User: The target is the ferredoxin subunit of a non-heme iron oxygenase from a Leptospiraceae bacterium, possibly just one domain: MSFIKVAKTSDVSENRMTCVNTRHGRIALTRIGDELFAFENTCTHDDGSLDGGEIQGETVSCPRHGALFNIRTGAVERMPATEPIEVFEVRVSGEDIEIKID

The starting nanobody, numbered sequentially along its chain, is: QVQLQESGGGLVQAGGSLRLSCAASGTFFRILAMGWYRQAPGKEREFVAAITNFGIAAYADSVKGRFTISRDNAKNTVYLQMNSLKPEDTAVYYCAVFVRDLETRRNSAYWGQGTQVTVSS

Backbone model:
């Protein structure tokens, strides 16, 4: 696994998803306070994107059926999803946001 | 496949402490995170805490500052240290292990059998 550049810090806003495409697939980035988060932009219930979902606290919702995922750990917090999303280690190098993927 | 073995529950007075443990074994998967959920009678299962394979932890608001999740990578074991226990913490606690299957590329959750925690007032 290695860190790759996926965005600039200026591309990411508080409580909003910025979607990027990587060799690993669709990944969403967001900021909560001083922290950056990177998570799989795919609802594990129906394999659709989480685009249009809401970030509230440290959770992201699926817009279609309301599954909730913890964005820090990927854990499911509300059905109908039963499987986690993947989350990624994030670092900032200068103005670049990098994530660790395989 | 992932197999889970839970231990550490029981009866404790309010203000007391318990430590839950969950040992995981398995092959052919990448572990994404491990954690704990709980379910009280008549309620839905709720998230308690999880920790990623790179050591980042998250907690439900109701347990922050009282519960600490940790893992021992050498033993593939996750622990939940529960301090300052309250009667509302009474529930069956389930260990969860979240994996990515390297052949199918799908995420899966594996669950322990459940451990009763009862906090008396």
């Amino acid at each position: 696994m290695s860190f790759i550049k996926v965005a600039k810090t200026s591309d990411v806003s508080e409580n909003r998803m910025t979607c990027v495409n990587t060799r690993h697939g669709r990944i969403a980035l967001t900021r909560i306070g001083d922290e950056l988060f990177a998570f799989e932009n795919t609802c594990t219930h129906d394999d659709g994107s989480l685009d249009g979902g809401e970030i509230q606290g440290e959770t992201v919702s699926c817009p279609r059926h309301g599954a909730l995922f913890n964005i820090r750990t990927g854990a499911v917090e509300r059905m109908p999803a039963t499987e986690p999303i993947e989350v990624f280690e994030v670092r900032v190098s200068g103005e670049d946001i990098e994530i660790k993927i395989d | 496949q992932v197999q889970l073995q839970e231990s550490g529950g029981g009866l404790v007075q309010a203000g007391g402490s318990l430590r839950l443990s969950c040992a995981a074994s398995g092959t052919f998967f990448r572990i994404l995170a491990m954690g704990w959920y709980r379910q009280a009678p008549g309620k839905e299962r709720e998230f308690v805490a999880a920790i990623t394979n790179f050591g980042i932890a998250a907690y439900a608001d109701s347990v922050k500052g009282r519960f600490t999740i940790s893992r021992d990578n050498a033993k593939n074991t996750v622990y939940l240290q529960m301090n300052s226990l309250k009667p509302e913490d009474t529930a069956v606690y389930y260990c969860a292990v979240f994996v990515r299957d390297l052949e199918t590329r799908r995420n899966s959750a594996y669950w322990g059998q459940g451990t009763q925690v009862t906090v008396s007032s």

Where does it sit?

Reply: On a largely acidic face that includes the target's Glu40, Asp47, Glu86 and Asp102, along with the stretches Arg72 to Glu77 and Pro84 to Glu89. All structures and binding outcomes here are computed, not measured. Each mutant is compared with the template, the best design so far.

User: What does A57V do? The binder's Ala57, in CDR2, grazes the target's Arg72 and Thr73.

Reply: It is predicted to bind worse. Valine is just as marginal there, so the contacts offer no explanation.

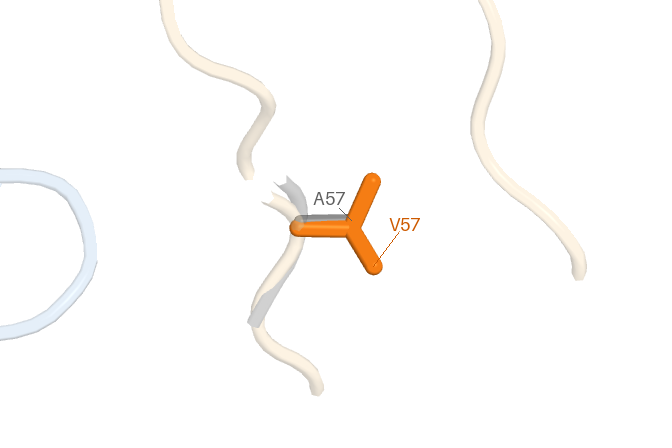
A57V, with no target residue near enough to draw; close-ups show old side chains in gray, new ones in orange and target residues in blue. These views use one predicted model apiece and draw its polar contacts as dashes; a bond that most other predictions lack is treated as absent in the text.

User: And R30Q? Arg30 in CDR1 forms salt bridges with the target's Glu86 and Asp102.

Reply: The calculation strongly disfavors it. Glutamine holds no lasting contact, probably because it is shorter and lacks the charge that attracts both carboxylates.

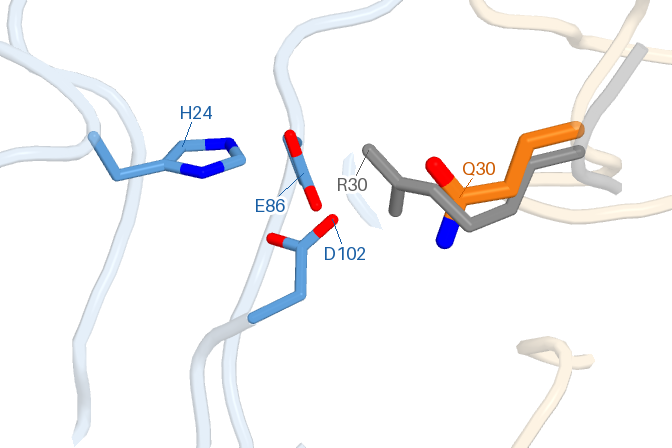
R30Q with the target's His24, Glu86 and Asp102.

User: What about N107H with S108D, in CDR3? Asn107 hydrogen-bonds to the target's Glu40 and the backbone of Pro84, and rests against that proline. Ser108 skims Glu83 and Pro84.

Reply: Predicted binding is far worse, and no reliable pose emerges. Histidine may not fit, or aspartate may repel the target's Glu83; the effects can't be separated.

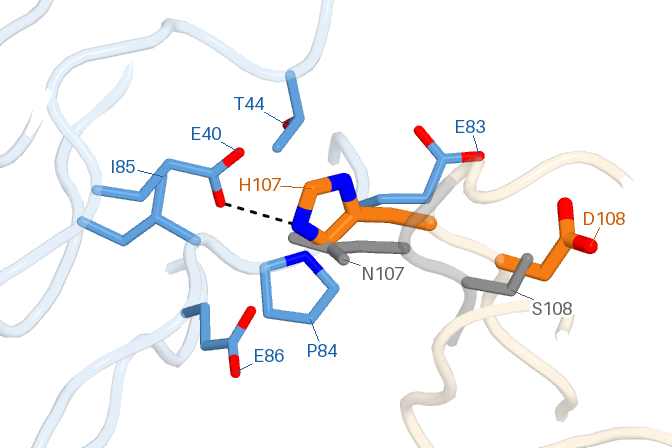
N107H and S108D with target residues including Glu40, Glu83 and Pro84.

User: How about F54L with I56Y, in CDR2? Phe54 lies against the target's Val87, Phe88 and Glu89, and Ile56 against Arg72.

Reply: This pair is heavily disfavored by the calculation, which cannot place the binder confidently. Losing the flat ring at 54 or adding bulk at 56 could each spoil the fit.

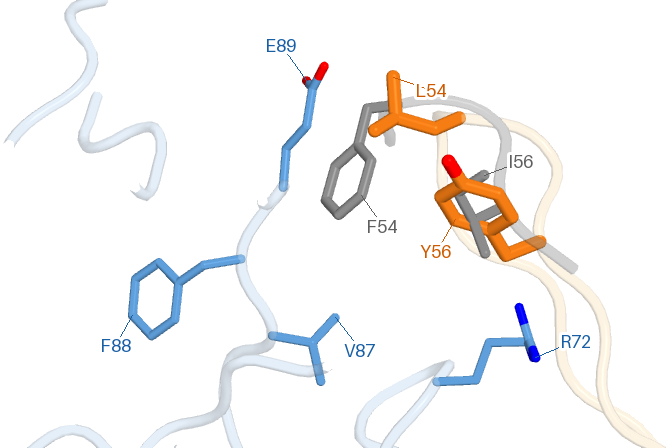
F54L and I56Y with the target's Arg72, Val87, Phe88 and Glu89.

User: T52R with R100M? Thr52 in CDR2 touches the target's Thr73, and Arg100 in CDR3 forms salt bridges with Glu40 and Glu86.

Reply: The mutant is predicted to bind much worse, with an uncertain pose. Methionine cannot form salt bridges, and the new arginine may crowd the target near its own Arg72.

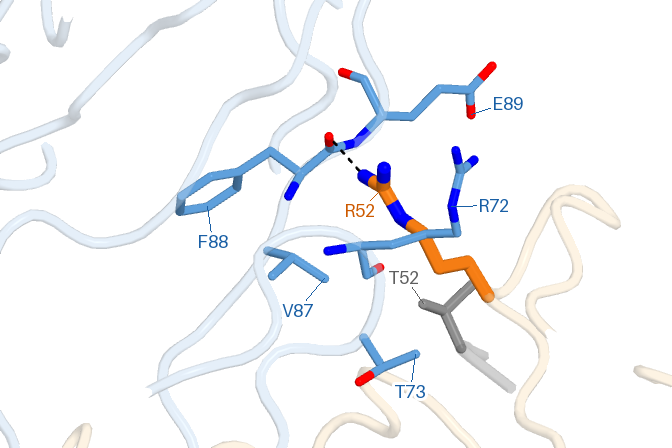
T52R with target residues including Arg72, Thr73 and Val87.

User: What happens with F98G? Phe98 in CDR3 presses against the target's Ala75 and Pro84.

Reply: It is favored by the calculation and becomes the template. Glycine only brushes Pro84, and the binder's Asn107 stops packing there too. Lost contacts don't explain a gain; perhaps removing the ring relieves crowding or lets the loop settle differently.

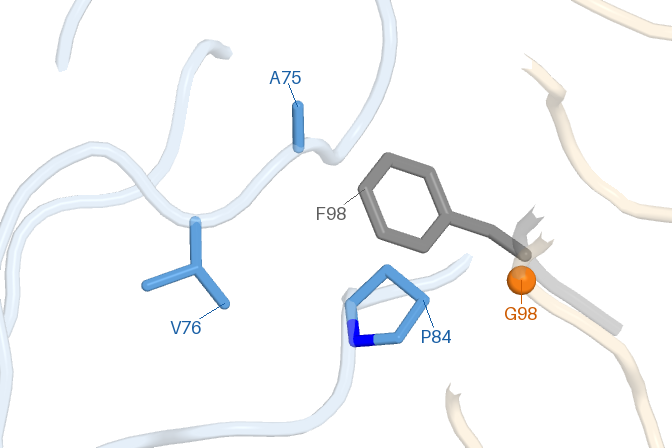
F98G with the target's Ala75, Val76 and Pro84.

User: Next, T52V with A58S in CDR2? Thr52 meets the target's Thr73, and Ala58 meets Arg72.

Reply: Predicted binding improves, so both join the template. Val52 keeps its contact, while Ser58 packs against Thr73 and hydrogen-bonds to it. The binder's Asn107 and Ala109 also gain contacts with the target's Thr44 and Glu83, respectively. The added hydrogen bond may help, though neither substitution is tested alone.

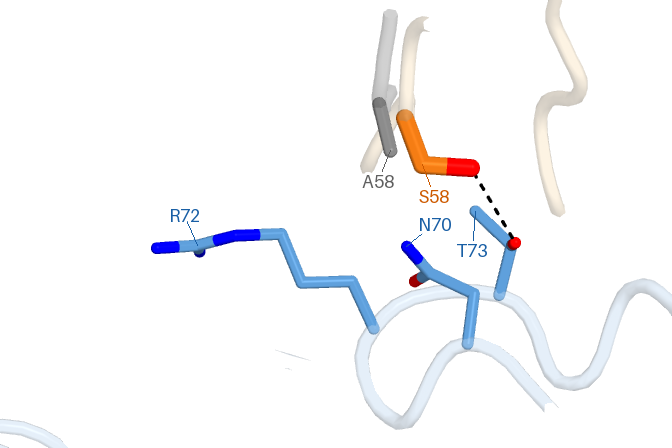
A58S with the target's Asn70, Arg72 and Thr73.

User: And L32Y with S58G? Leu32 in CDR1 leans on the target's Glu86, and Ser58 has that bond to Thr73.

Reply: The calculation disfavors them. Tyr32 adds packing and a backbone hydrogen bond at the target's Pro84, but Gly58 hardly reaches Thr73. Among other shifts, the binder's Arg100 loses its salt bridge to Glu40, and Phe47 and Ala50 lose contacts. These losses plausibly outweigh the gains.

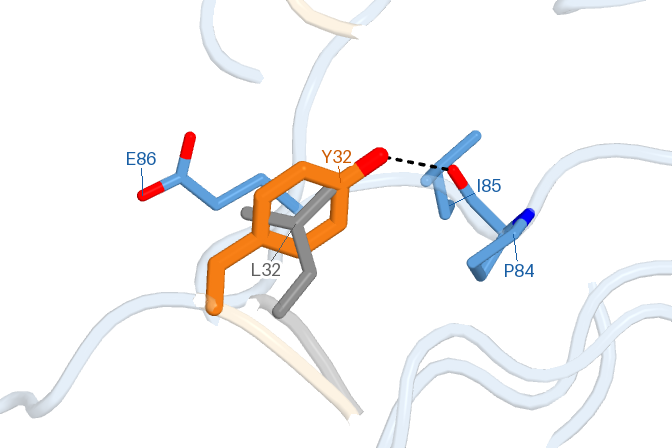
L32Y with the target's Pro84, Ile85 and Glu86.

User: What of A109V? Ala109 in CDR3 sits against the target's Glu83.

Reply: It is predicted to bind worse. Valine only skims Thr82, Glu83 and Pro84, and the binder's Asn107 leaves the target's Thr44. The branched side chain may nudge the loop away.

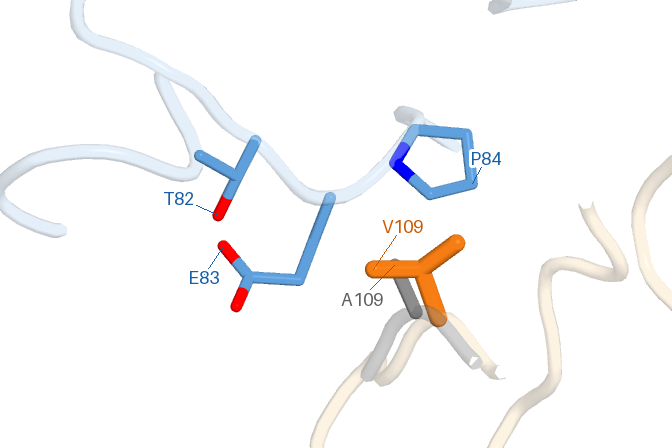
A109V with the target's Thr82, Glu83 and Pro84.

User: F29D with L32I, in CDR1? Phe29 has no stable target contact, and Leu32 touches the target's Glu86.

Reply: This mutant is predicted to bind better and is the new template. Ile32 reaches both Pro84 and Glu86, Asp29 stays clear of the target, and the binder's Asn107 loses its Thr44 contact. Isoleucine's shape may fit better, but an indirect effect from aspartate is also possible.

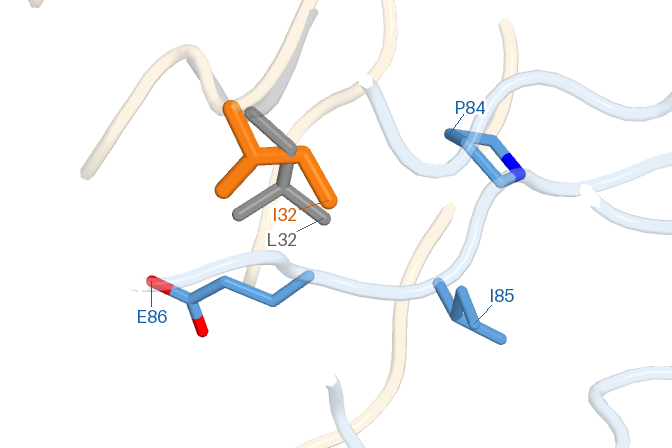
L32I with the target's Pro84, Ile85 and Glu86.

User: How do R105G and N107Q fare? In CDR3, Arg105 hydrogen-bonds to the backbone of the target's Arg23, and Asn107 to Glu40 and the Pro84 backbone.

Reply: They are disfavored by the calculation. Gly105 loses hold of the target, while Gln107 keeps Glu40 and touches Glu83 but misses the Pro84 backbone. Either lost hydrogen bond could be responsible.

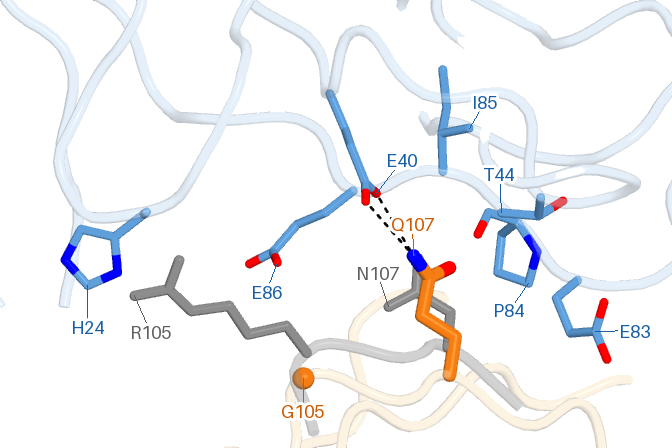
R105G and N107Q with target residues including His24, Glu40, Glu83 and Pro84.

User: F54I with N107R? Phe54 covers the target's Val87 to Glu89, and Asn107 links Glu40 with Pro84.

Reply: Predicted binding falls sharply. Arg107 forms salt bridges with the target's Glu40 and Glu83 and touches Thr44, but drops the backbone bond, and Ile54 makes no lasting contact. The binder's Ala50 and Ser58 stop packing against Thr73, and Arg106 loses Asp47. Added charge apparently cannot compensate for a loosened CDR2 and these other losses.

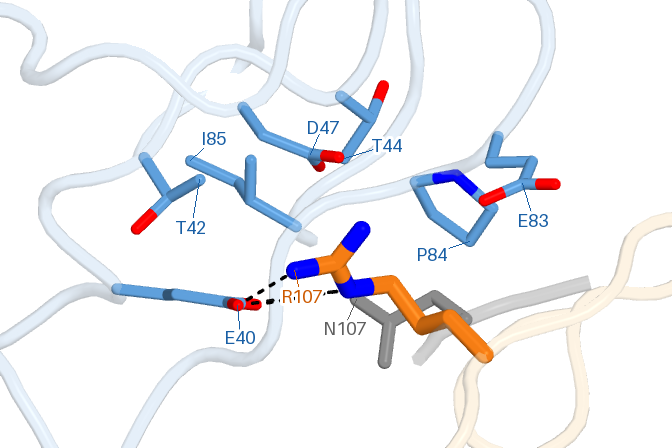
N107R with target residues including Glu40, Thr44, Asp47 and Glu83.

User: What about R30G with A109Q? Arg30 pairs with the target's Glu86 and Asp102, and Ala109 touches Glu83.

Reply: The mutant is predicted to bind worse. Gln109 hydrogen-bonds to the target's Thr82 backbone and packs against Glu83 and Pro84, but Gly30 holds nothing. Given R30Q, the missing salt bridges are the likelier cause.

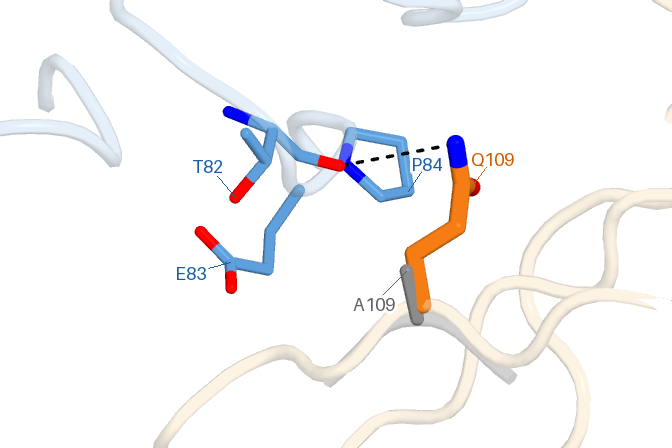
A109Q with the target's Thr82, Glu83 and Pro84.

User: And V52W with R100H? Val52 now contacts the target's Thr73 and Val87, and Arg100 bridges Glu40 and Glu86.

Reply: The calculation strongly disfavors this and finds no dependable pose. Tryptophan may be too large, and histidine, short and mostly neutral, is a poor stand-in for arginine. As with T52R and R100M, either could be the cause.

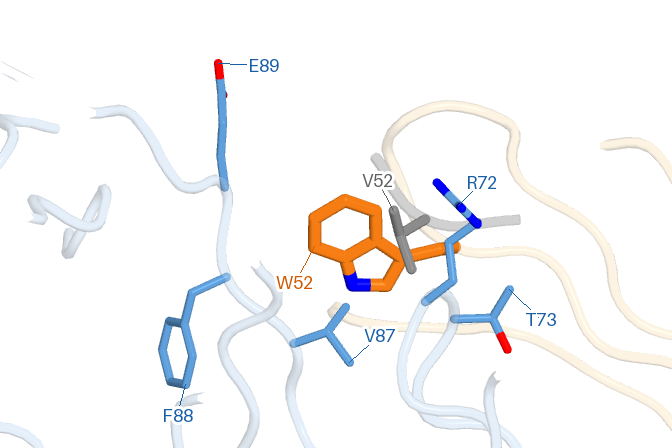
V52W with target residues including Arg72, Thr73 and Val87.

User: N107S alone? Asn107 bonds to the target's Glu40 and Pro84 backbone.

Reply: It is predicted to bind worse. Serine keeps the backbone bond but loses Glu40, suggesting it is too short to span both.

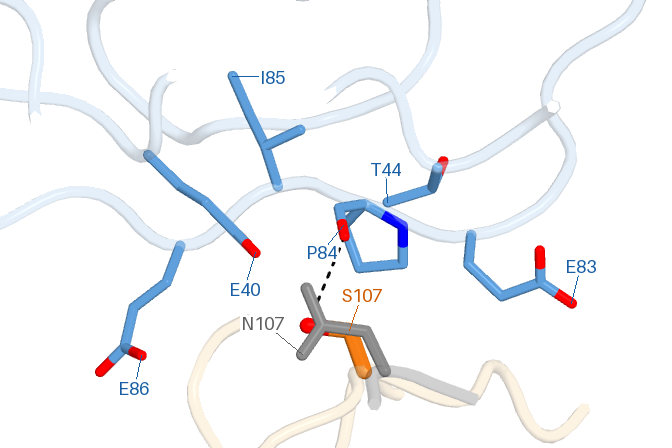
N107S with target residues including Glu40 and Pro84.

User: What does R106Y do? Arg106 in CDR3 forms a salt bridge with the target's Asp47.

Reply: Predicted binding is about unchanged, and the template stays. Tyrosine merely grazes Asp47, while the binder's Arg100 gains a hydrogen bond to the target's His24. That may compensate, or this salt bridge may contribute little.

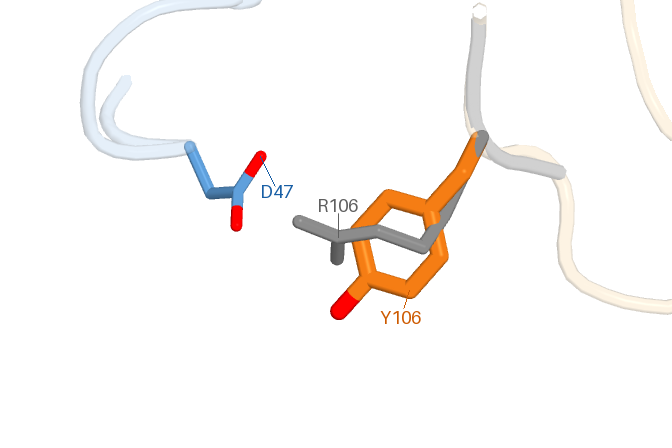
R106Y with the target's Asp47.

User: And A57I? Ala57 only brushes the target's Arg72 and Thr73.

Reply: The calculation disfavors it. Isoleucine, like valine, adds no real contact. Both are beta-branched, which might disturb the local backbone, but the contacts don't show why.

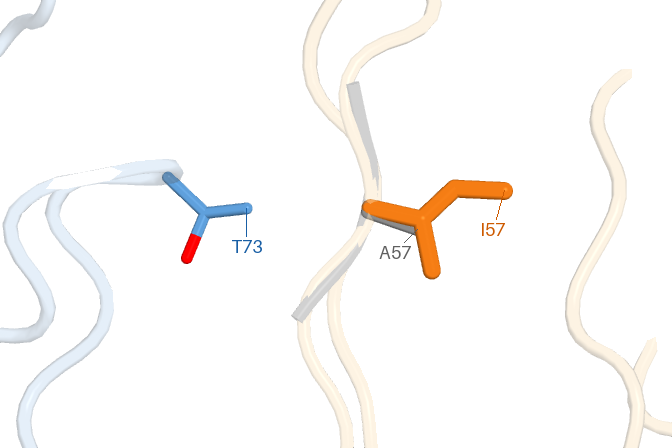
A57I with the target's Thr73.

User: Which design comes out best overall?

Reply: The one carrying F29D, L32I, T52V, A58S and F98G. It is predicted to bind far better than the start, with a confidently modelled interface: QVQLQESGGGLVQAGGSLRLSCAASGTFDRIIAMGWYRQAPGKEREFVAAIVNFGIASYADSVKGRFTISRDNAKNTVYLQMNSLKPEDTAVYYCAVGVRDLETRRNSAYWGQGTQVTVSS

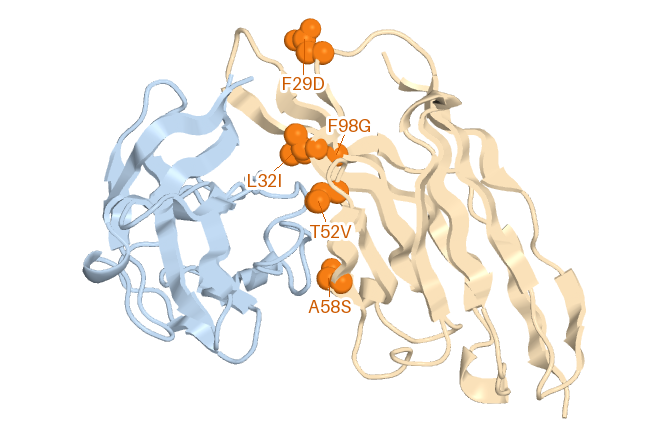
The final complex, with the target in pale blue, the binder in pale orange and side chains that differ from the start as orange spheres.

User: So what does this target want from a binder?

Reply: The predictions favor well-placed charge and modest bulk. Single substitutions support Arg30, pairing with the target's Glu86 and Asp102, and Asn107, spanning Glu40 and the Pro84 backbone. Paired substitutions suggest, less firmly, keeping Arg100 between the target's Glu40 and Glu86, Phe54 over Val87 to Glu89, and Arg105 at the Arg23 backbone. The binder's Arg106 appears replaceable, at least by tyrosine.

The favored design sets compact Val52 and hydrogen-bonding Ser58 against the target's Thr73, and Ile32 against Pro84 and Glu86. Its framework Tyr37 and Phe47 cover the target's Ala75 to Glu77, though neither is varied.

On the binder, the calculation prefers glycine to phenylalanine at 98, and alanine to the branched residues tried at 57 and 109. It argues against removing the charge at 30 and, more tentatively, against losing it at 100 or adding bulk at 52.